A binder for this site has to satisfy two kinds of chemistry at once. An exposed strand offers a greasy face and an open backbone edge, while acidic side chains sit close by, next to a loop rich in proline and leucine. Oily side chains suit the first part, positive charge suits the second, and a small protein must place both correctly.

The target is 2-amino-4-hydroxy-6-hydroxymethyldihydropteridine diphosphokinase, a folate-pathway enzyme, here from an unclassified member of the Fulvivirgaceae; the sequence shown may be one domain of it. All structures and binding outcomes below are computed, and none has been tested by experiment.

Target sequence: MNLYFWGYEKMDGIYLLLGTNQGDKPANIKHCLMLIERYLGPITKKSSLYRTDAWGGITKDYFLNMVVCVNTEVTPHLILDQIKKIEGDIGRVRFEKWGDRIIDVDLLYYYDEVIITEDLQVPHPEIQNRLFTLVPLVEIASEQIHPLLQKTNRMLLETCPDELQVELA

Starting binder, a minibinder of 78 residues: MELSRLRSAARGQTAVVVPANDKGDGNLIVRFYDADGELLQNLPRYVEPGTLERQAELLRRYLSRAFNVEWRVIGVRQ

Co-folded model of the target and the binder:
């Protein structure tokens, strides 16, 4: 006896922003992708890797950013716990001075949910303000609607006030 | 509401939060007003359950960060 059949597949809805400005930056991103798949689930989309020069190129330091979509049943607060674990694992492996973070991972969207708690803010409050977030995000999720702002990521990119330029790495 | 009007309301820096129901479940209606006191937008939102004052504070911090300007959020029981 079939009790019922769920007639649609889950849509893409869980997006993470990866960033690194220290060490072997491409290797840090590659390591982060492996840990995301291990701890959270399959990566179903990933953007190109993007470069942002800190302070308009005044220093030789630069950021690399990538956005990924993850297929996972892990709940939003548990995703936050796994993110902290991933960030710690990558920092521990480097043998560099402790206290400096080598990788940052941010939860950008969890479907169309708005979750505002002491520890977790989804959608991430800075999505609309940062080109290094919006450029890779629009590459893989142009039509995802921001549930608070009621605009697609494409529309948010068009009106983003950020002047810090972002290039393909 | 258009994003540009919402960003203009953010410069007025005031939102009013009202419980969406009498259940205490964290569902809110957030009302954004311009500097002249005209209602710009009325949005349902979820903020972690708690007192209305706590929910208003969490929302104030979120909006202040999202728009990079200090917000005032007023909780009103109905």
């Amino acid at each position: 006896m079939n009790l019922y059949f769920w007639g649609y597949e889950k849509m893409d809805g869980i997006y993470l922003l990866l960033g690194t400005n220290q060490g072997d930056k491409p290797a840090n991103i590659k390591h982060c992708l492996m840990l995301i798949e291990r701890y959270l689930g399959p990566i179903t989309k990933k953007s190109s890797l993007y470069r942002t020069d800190a302070w308009g190129g005044i220093t030789k330091d630069y950021f690399l950013n990538m956005v990924v979509c993850v297929n996972t049943e892990v709940t939003p607060h548990l995703i936050l716990d796994q993110i902290k674990k991933i960030e710690g694992d990558i920092g521990r492996v480097r043998f560099e001075k402790w206290g400096d973070r080598i990788i940052d991972v941010d939860l950008l969207y969890y479907y169309d949910e708005v979750i505002i708690t002491e520890d977790l803010q989804v959608p991430h409050p800075e999505i609309q303000n940062r080109l290094f977030t919006l450029v890779p995000l629009v590459e893989i999720a142009s039509e995802q609607i921001h549930p608070l702002l009621q605009k697609t990521n494409r529309m948010l990119l068009e009106t983003c006030p950020d002047e810090l330029q972002v290039e393909l790495a | 509401m258009e994003l540009s009007r919402l960003r203009s309301a953010a410069r007025g820096q005031t939102a009013v939060v009202v419980p969406a129901n009498d259940k205490g479940d964290g569902n809110l209606i957030v009302r954004f007003y311009d500097a002249d006191g005209e209602l710009l937008q009325n949005l349902p939102r979820y903020v972690e359950p708690g007192t209305l004052e706590r929910q208003a504070e969490l929302l104030r911090r979120y909006l202040s960060r999202a728009f990079n300007v200090e917000w005032r959020v007023i909780g009103v029981r109905q």

On the target, the strand runs through Val114, Ile115, Ile116 and Thr117, with Glu113 and Glu118 at its ends. The neighboring surface includes Pro125, Glu126, Leu148 and Leu149. The binder meets it mainly with its fourth strand, around residues 40 to 47, and its first helix, residues 54 to 67. Each design below changes the template, meaning the best design so far, which at first is the starting binder.

The first design puts tyrosine in place of Arg65, on the binder's helix. The model says this mutation greatly weakens the interface with the target. In the template, Arg65 packs against Pro125 and Glu126 and forms a salt bridge with Glu126, although it also lies near the like-charged Arg130. With tyrosine, the model finds no binding arrangement it trusts. A likely reason is that tyrosine has no positive charge to offer Glu126. The template stays unchanged.

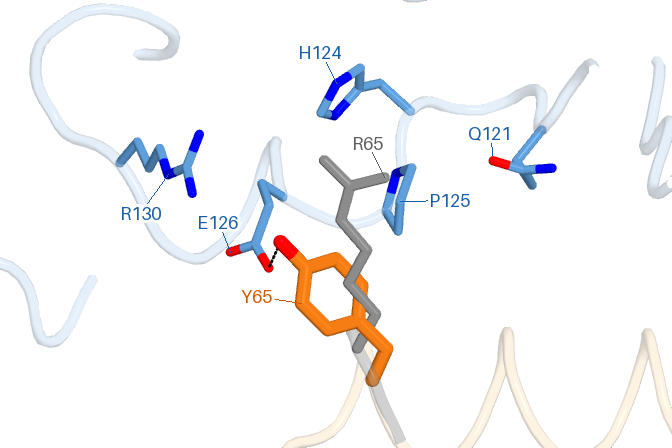
Tyrosine (orange) in place of the binder's Arg65 (gray), with target residues Gln121, His124, Pro125, Glu126 and Arg130 in blue. Dashes in these pictures mark polar contacts in a single prediction; a bond that most other predictions lack is treated as absent in the text.

The next design places arginine in place of Leu58, one of the helix's oily contacts. Against the template, this variant is predicted to lose heavily on affinity. Leu58 packs on the target's Thr117 and Glu118; the arginine variant has no reliable predicted pose. Glu118 might seem to invite a positive charge, but the loss suggests that the oily side chain matters more here. The starting binder remains the template.

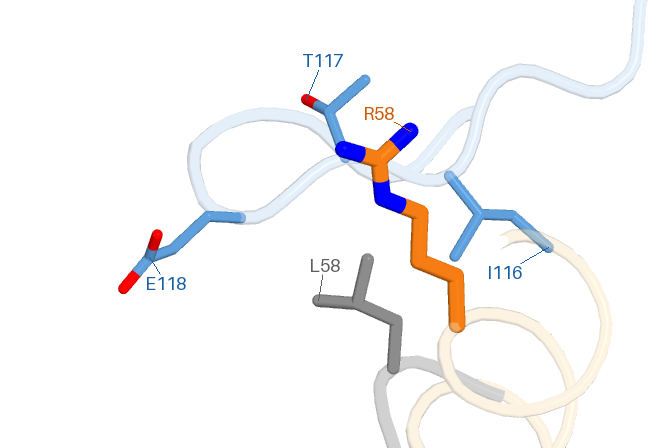
Arginine in place of the binder's Leu58, beside target residues Ile116, Thr117 and Glu118.

On the fourth strand, glutamate now takes the place of Tyr46. The mutation is predicted to hurt binding, though less severely than the previous two. Tyr46 makes only marginal contact with Val114 and Ile116, and Glu46 makes no lasting contact at all. Negative charge near a strand flanked by Glu113 and Glu118 is probably unwelcome. The mutation is not kept.

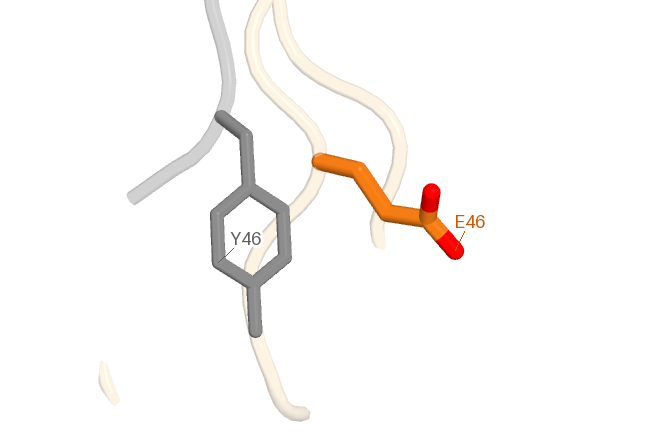
Glutamate in place of the binder's Tyr46, with the old binder laid onto the new pose and no target residue close enough to draw.

Three helix mutations come together in the following design: phenylalanine in place of Leu58, serine in place of Leu59 and glutamine in place of Arg65. For this variant, predicted affinity falls far below that of the template. Leu58 packs on Thr117 and Glu118, Leu59 grazes Ile116, and Arg65 holds its salt bridge with Glu126; the triple variant yields no dependable pose. Glutamine is polar but uncharged, so losing the charge pair may contribute, yet the three effects cannot be separated. The template is again unchanged.

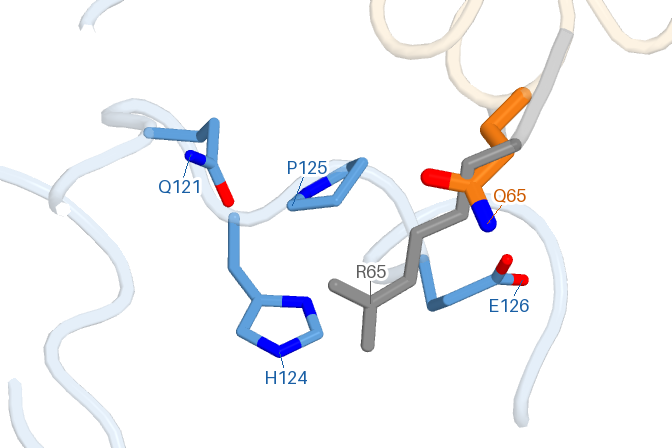
Glutamine in place of the binder's Arg65, near target residues Gln121, His124, Pro125 and Glu126.

At the start of the helix, asparagine replaces Arg54. The model says the mutation leaves the interface with the target about as strong as before. Arg54 forms a salt bridge with Glu118, and Asn54 makes no steady contact in its place. Arg61, which also pairs with Glu118 in the template, may cover the loss. A tie brings no gain, so Arg54 stays.

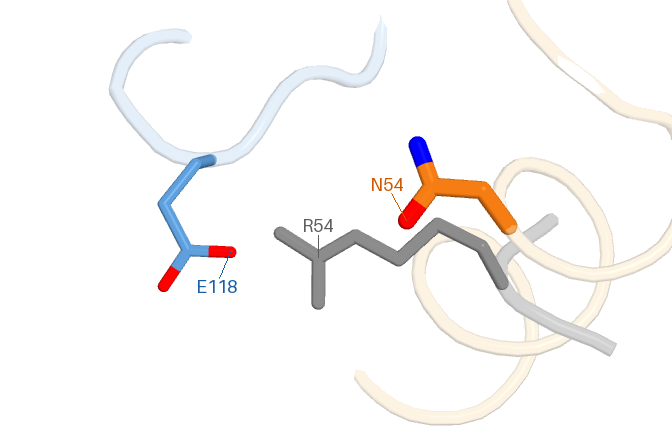
Asparagine in place of the binder's Arg54, with target residue Glu118.

Another triple design has valine in place of Arg7, leucine in place of Arg45 and serine in place of Tyr62. Against the template, it is predicted to lose by a wide margin on affinity. The side chain of Arg7 hydrogen-bonds to the backbone of Thr159, and Arg45 only brushes Val114. Tyr62 does much more: it packs on Ile116, Gln121, Pro125 and Leu148, and its side chain hydrogen-bonds to the backbone of Pro123. The new binder has no trustworthy pose. Serine is too small to replace that aromatic surface, a plausible cause, though the other two mutations may share the blame. None is carried forward.

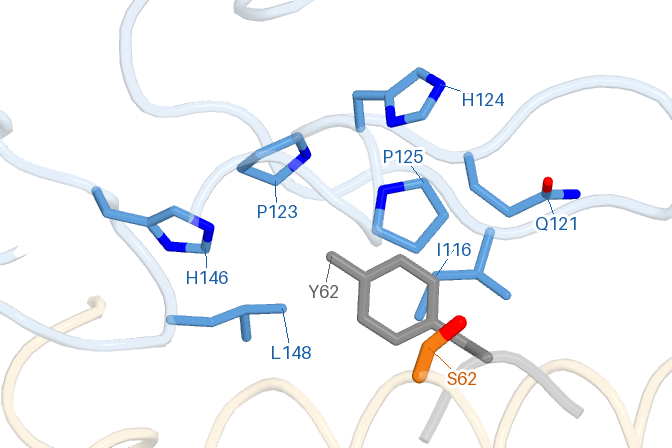
Serine in place of the binder's Tyr62, among target residues Ile116, Gln121, Pro123, His124, Pro125, His146 and Leu148.

Near the end of the helix, methionine takes the place of Ala66. This mutation is predicted to help binding, by a clear margin. Ala66 packs on Pro125, while its backbone hydrogen-bonds to Gln128 and Asn129. Met66 keeps all of this and also packs on His146 and Leu149. The longer oily side chain probably gains by covering more of the greasy surface. The Met66 design becomes the template.

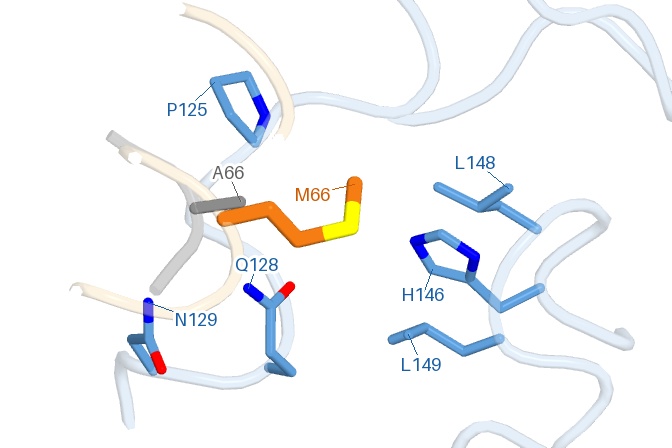
Methionine in place of the binder's Ala66, with target residues Pro125, Gln128, Asn129, His146, Leu148 and Leu149.

Position 46 returns on this new template, with arginine in place of Tyr46. For this variant, predicted affinity falls, plainly but not drastically. Neither Tyr46 nor Arg46 holds a steady contact with the target here, so the contacts do not explain the drop. Met66 stays in the template, and so does Tyr46.

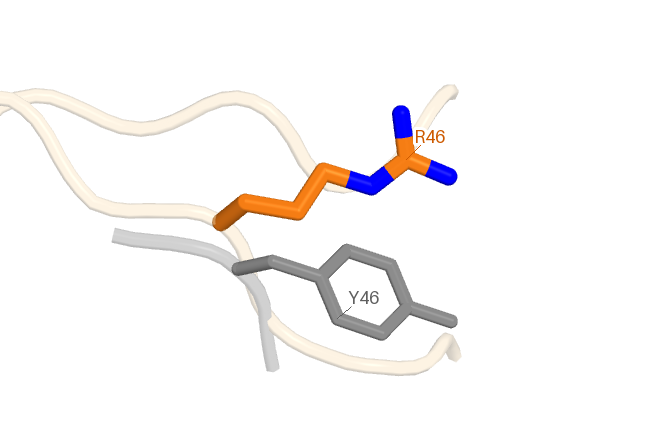
Arginine in place of the binder's Tyr46 on the Met66 template, with no target residue close enough to draw.

The next design combines phenylalanine in place of Leu40, lysine in place of Arg54 and phenylalanine in place of Leu58. The model says that together they greatly weaken the interface with the target. Leu40 lies at the edge of contact with Leu148 and Gln150, Arg54 at the edge of contact with Glu118, and Leu58 packs on Thr117 and Glu118. The variant has no convincing pose. Lysine keeps the positive charge at position 54, so the larger rings may simply fit poorly, but no single mutation can be blamed. The template does not change.

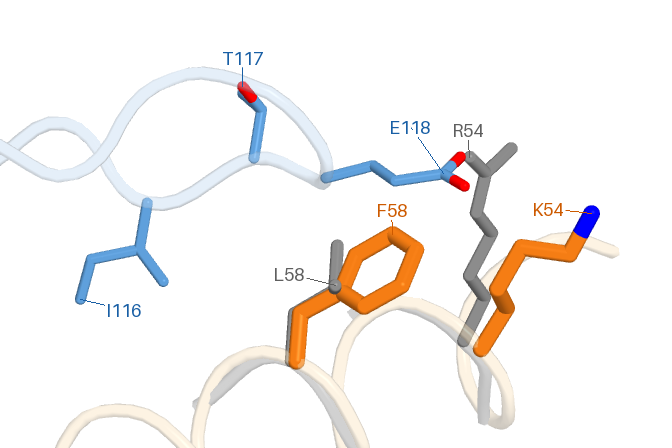
Phenylalanine in place of the binder's Leu58 and lysine in place of its Arg54, near target residues Ile116, Thr117 and Glu118.

In the middle of the helix, histidine replaces Arg61. Against the template, the variant is predicted to lose badly on affinity. Arg61 forms a salt bridge with Glu118, while His61 makes no steady contact. Elsewhere, the hydrogen bonds from Arg45 to the Val114 backbone and from Met66's backbone to Asn129 vanish, although Tyr62 gains packing on Leu148. Histidine is shorter and usually carries little charge at neutral pH, which probably makes it a poor partner for Glu118. Arg61 is retained.

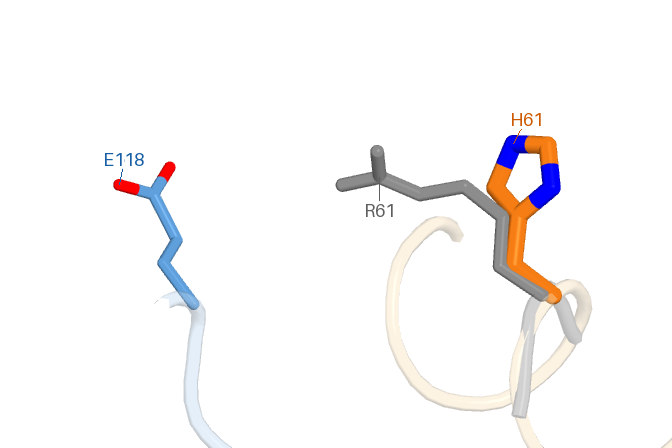
Histidine in place of the binder's Arg61, with target residue Glu118.

Three more helix mutations are now combined: glutamine in place of Arg54, tyrosine in place of Arg65 and tryptophan in place of Phe67. The combination is predicted to hurt binding severely. Arg54 has only slight contact with Glu118, Arg65 packs on Pro125 and Glu126 and pairs with Glu126, and Phe67 packs on Leu149. No firm pose survives. Tyrosine at position 65 already fails alone on the starting binder, so losing that charge is a reasonable suspect; the effect of tryptophan remains unknown. The template carries on as before.

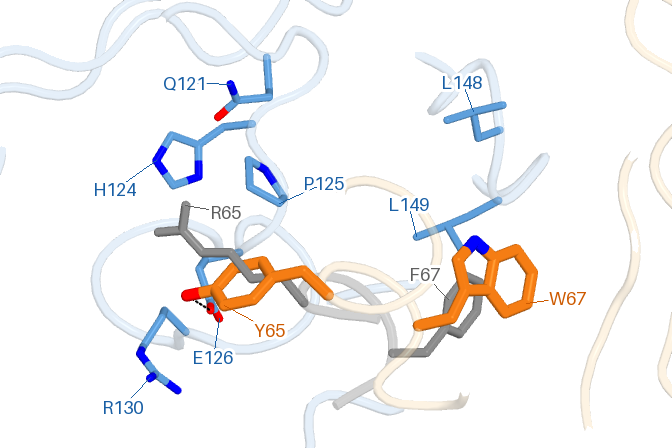
Tyrosine in place of the binder's Arg65 and tryptophan in place of its Phe67, near target residues Gln121, His124, Pro125, Glu126, Arg130, Leu148 and Leu149.

Back on the fourth strand, phenylalanine takes the place of Arg45. For this variant, predicted affinity rises clearly above the template's. Arg45 offers a side-chain hydrogen bond to the backbone of Val114; Phe45 instead packs on Val114, Ile116 and Leu148. Next to it, Tyr46 gains backbone hydrogen bonds with Val114 and Ile116 and packs on Ile115, while Gln41 and Leu43 lose some contacts. An aromatic ring likely suits this oily patch better than a charged chain. The template now carries Phe45 and Met66.

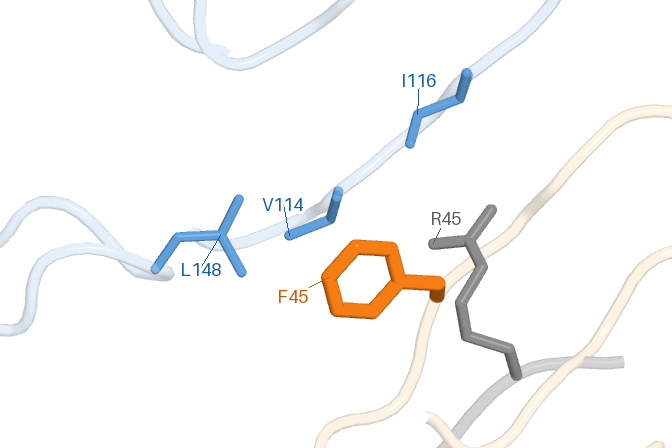
Phenylalanine in place of the binder's Arg45, with target residues Val114, Ile116 and Leu148.

Arginine in place of Tyr46 is tried again, now beside Phe45. The model says it greatly weakens the interface with the target. Tyr46 has backbone hydrogen bonds with Val114 and Ile116 and packs on Ile115, whereas Arg46 is left with only glancing contact with Val114 and Ile116. Losing the strand-to-strand hydrogen bonds probably accounts for part of the drop. Tyr46 remains in the template.

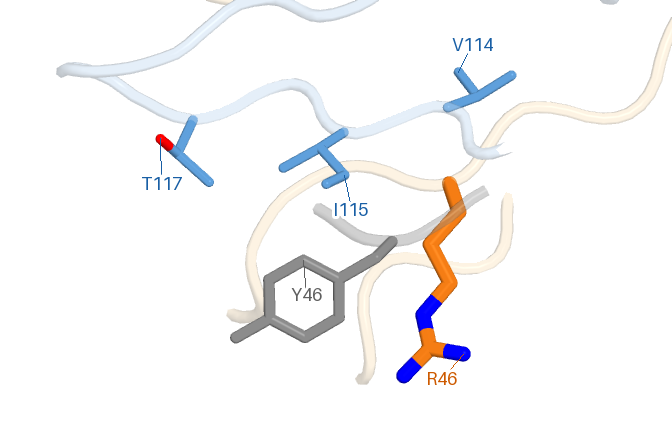
Arginine in place of the binder's Tyr46 on the template with Phe45, near target residues Val114, Ile115 and Thr117.

The same arginine in place of Tyr46 next appears together with phenylalanine in place of Ser4 and valine in place of Met66. Against the template, this triple variant is predicted to win on affinity by a large margin. Arg46 now forms a salt bridge with Glu113 and keeps the backbone hydrogen bonds and the packing on Ile115. Met66 packs on His146, Leu148 and Leu149; Val66 packs on Pro125, Leu148 and Leu149, and its backbone still bonds to Gln128. Phe4 makes no steady contact with the target. The opposite charges of Arg46 and Glu113 plausibly help, but arginine alone loses on this same template, so the gain depends on the company it keeps, and which partner matters is unresolved. All three mutations enter the template.

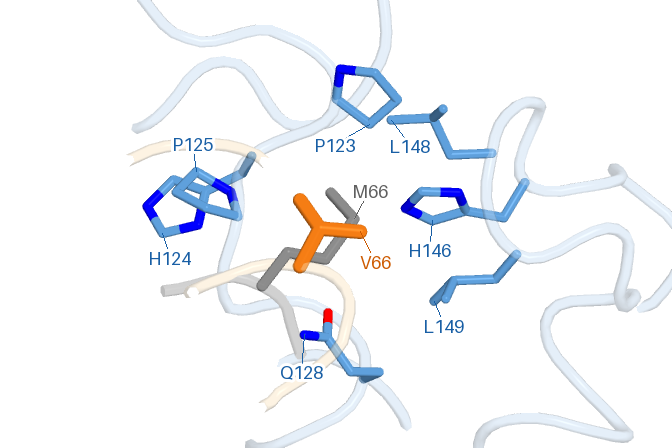
Valine in place of the binder's Met66, among target residues Pro123, His124, Pro125, Gln128, His146, Leu148 and Leu149.

Finally, serine takes the place of Arg54. The mutation is predicted to be roughly neutral for binding. Arg54's salt bridge with Glu118 disappears, and Ser54 makes no steady contact, but Leu58 gains packing on Glu118 and Leu59 on Ile116. These gains, with Arg61 still able to pair with Glu118, may offset the loss. Arg54 is kept.

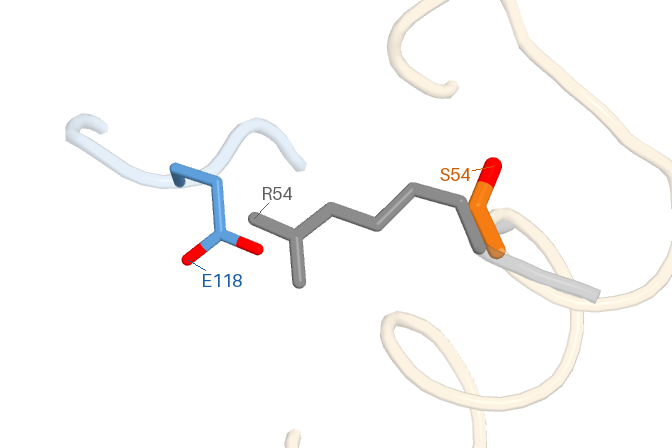
Serine in place of the binder's Arg54, with target residue Glu118.

The best design overall is therefore the template with Phe4, Phe45, Arg46 and Val66, predicted to bind far better than the starting binder.

Final binder: MELFRLRSAARGQTAVVVPANDKGDGNLIVRFYDADGELLQNLPFRVEPGTLERQAELLRRYLSRVFNVEWRVIGVRQ

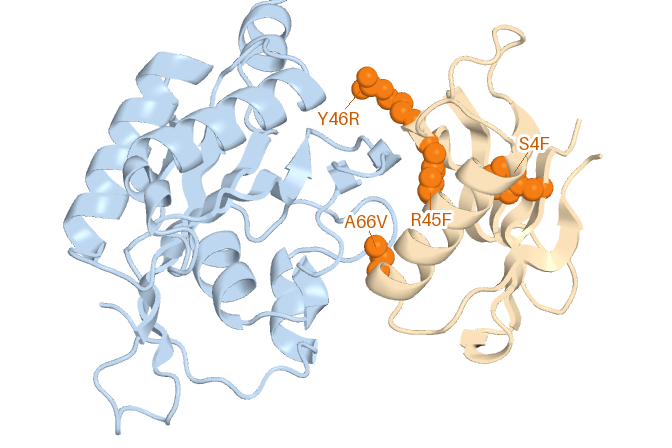
The whole final complex, with the target in pale blue, the binder in pale orange and the side chains that differ from the start as orange spheres.

The predictions favor a binder that matches each part of this target with its own chemistry. Against the strand and Leu148, position 45 favors an aromatic side chain over arginine. Position 46 depends on context: glutamate loses, and arginine loses twice alone, yet arginine facing Glu113 belongs to the best design. On the helix, position 61 needs arginine for Glu118, and position 65 favors arginine for Glu126; tyrosine there fails even alone. Position 54 is forgiving, since asparagine and serine both roughly tie with arginine. Position 58 favors leucine over arginine, and position 66 favors an oily side chain larger than alanine, with methionine supported on its own and valine only in combination. Tyr62 and Phe67 make broad oily contacts and look worth keeping, although their replacements were tried only alongside other mutations. What to avoid, on these predictions, is giving up the positive charge at positions 61 and 65, putting a charge at position 58, or placing an acid at position 46.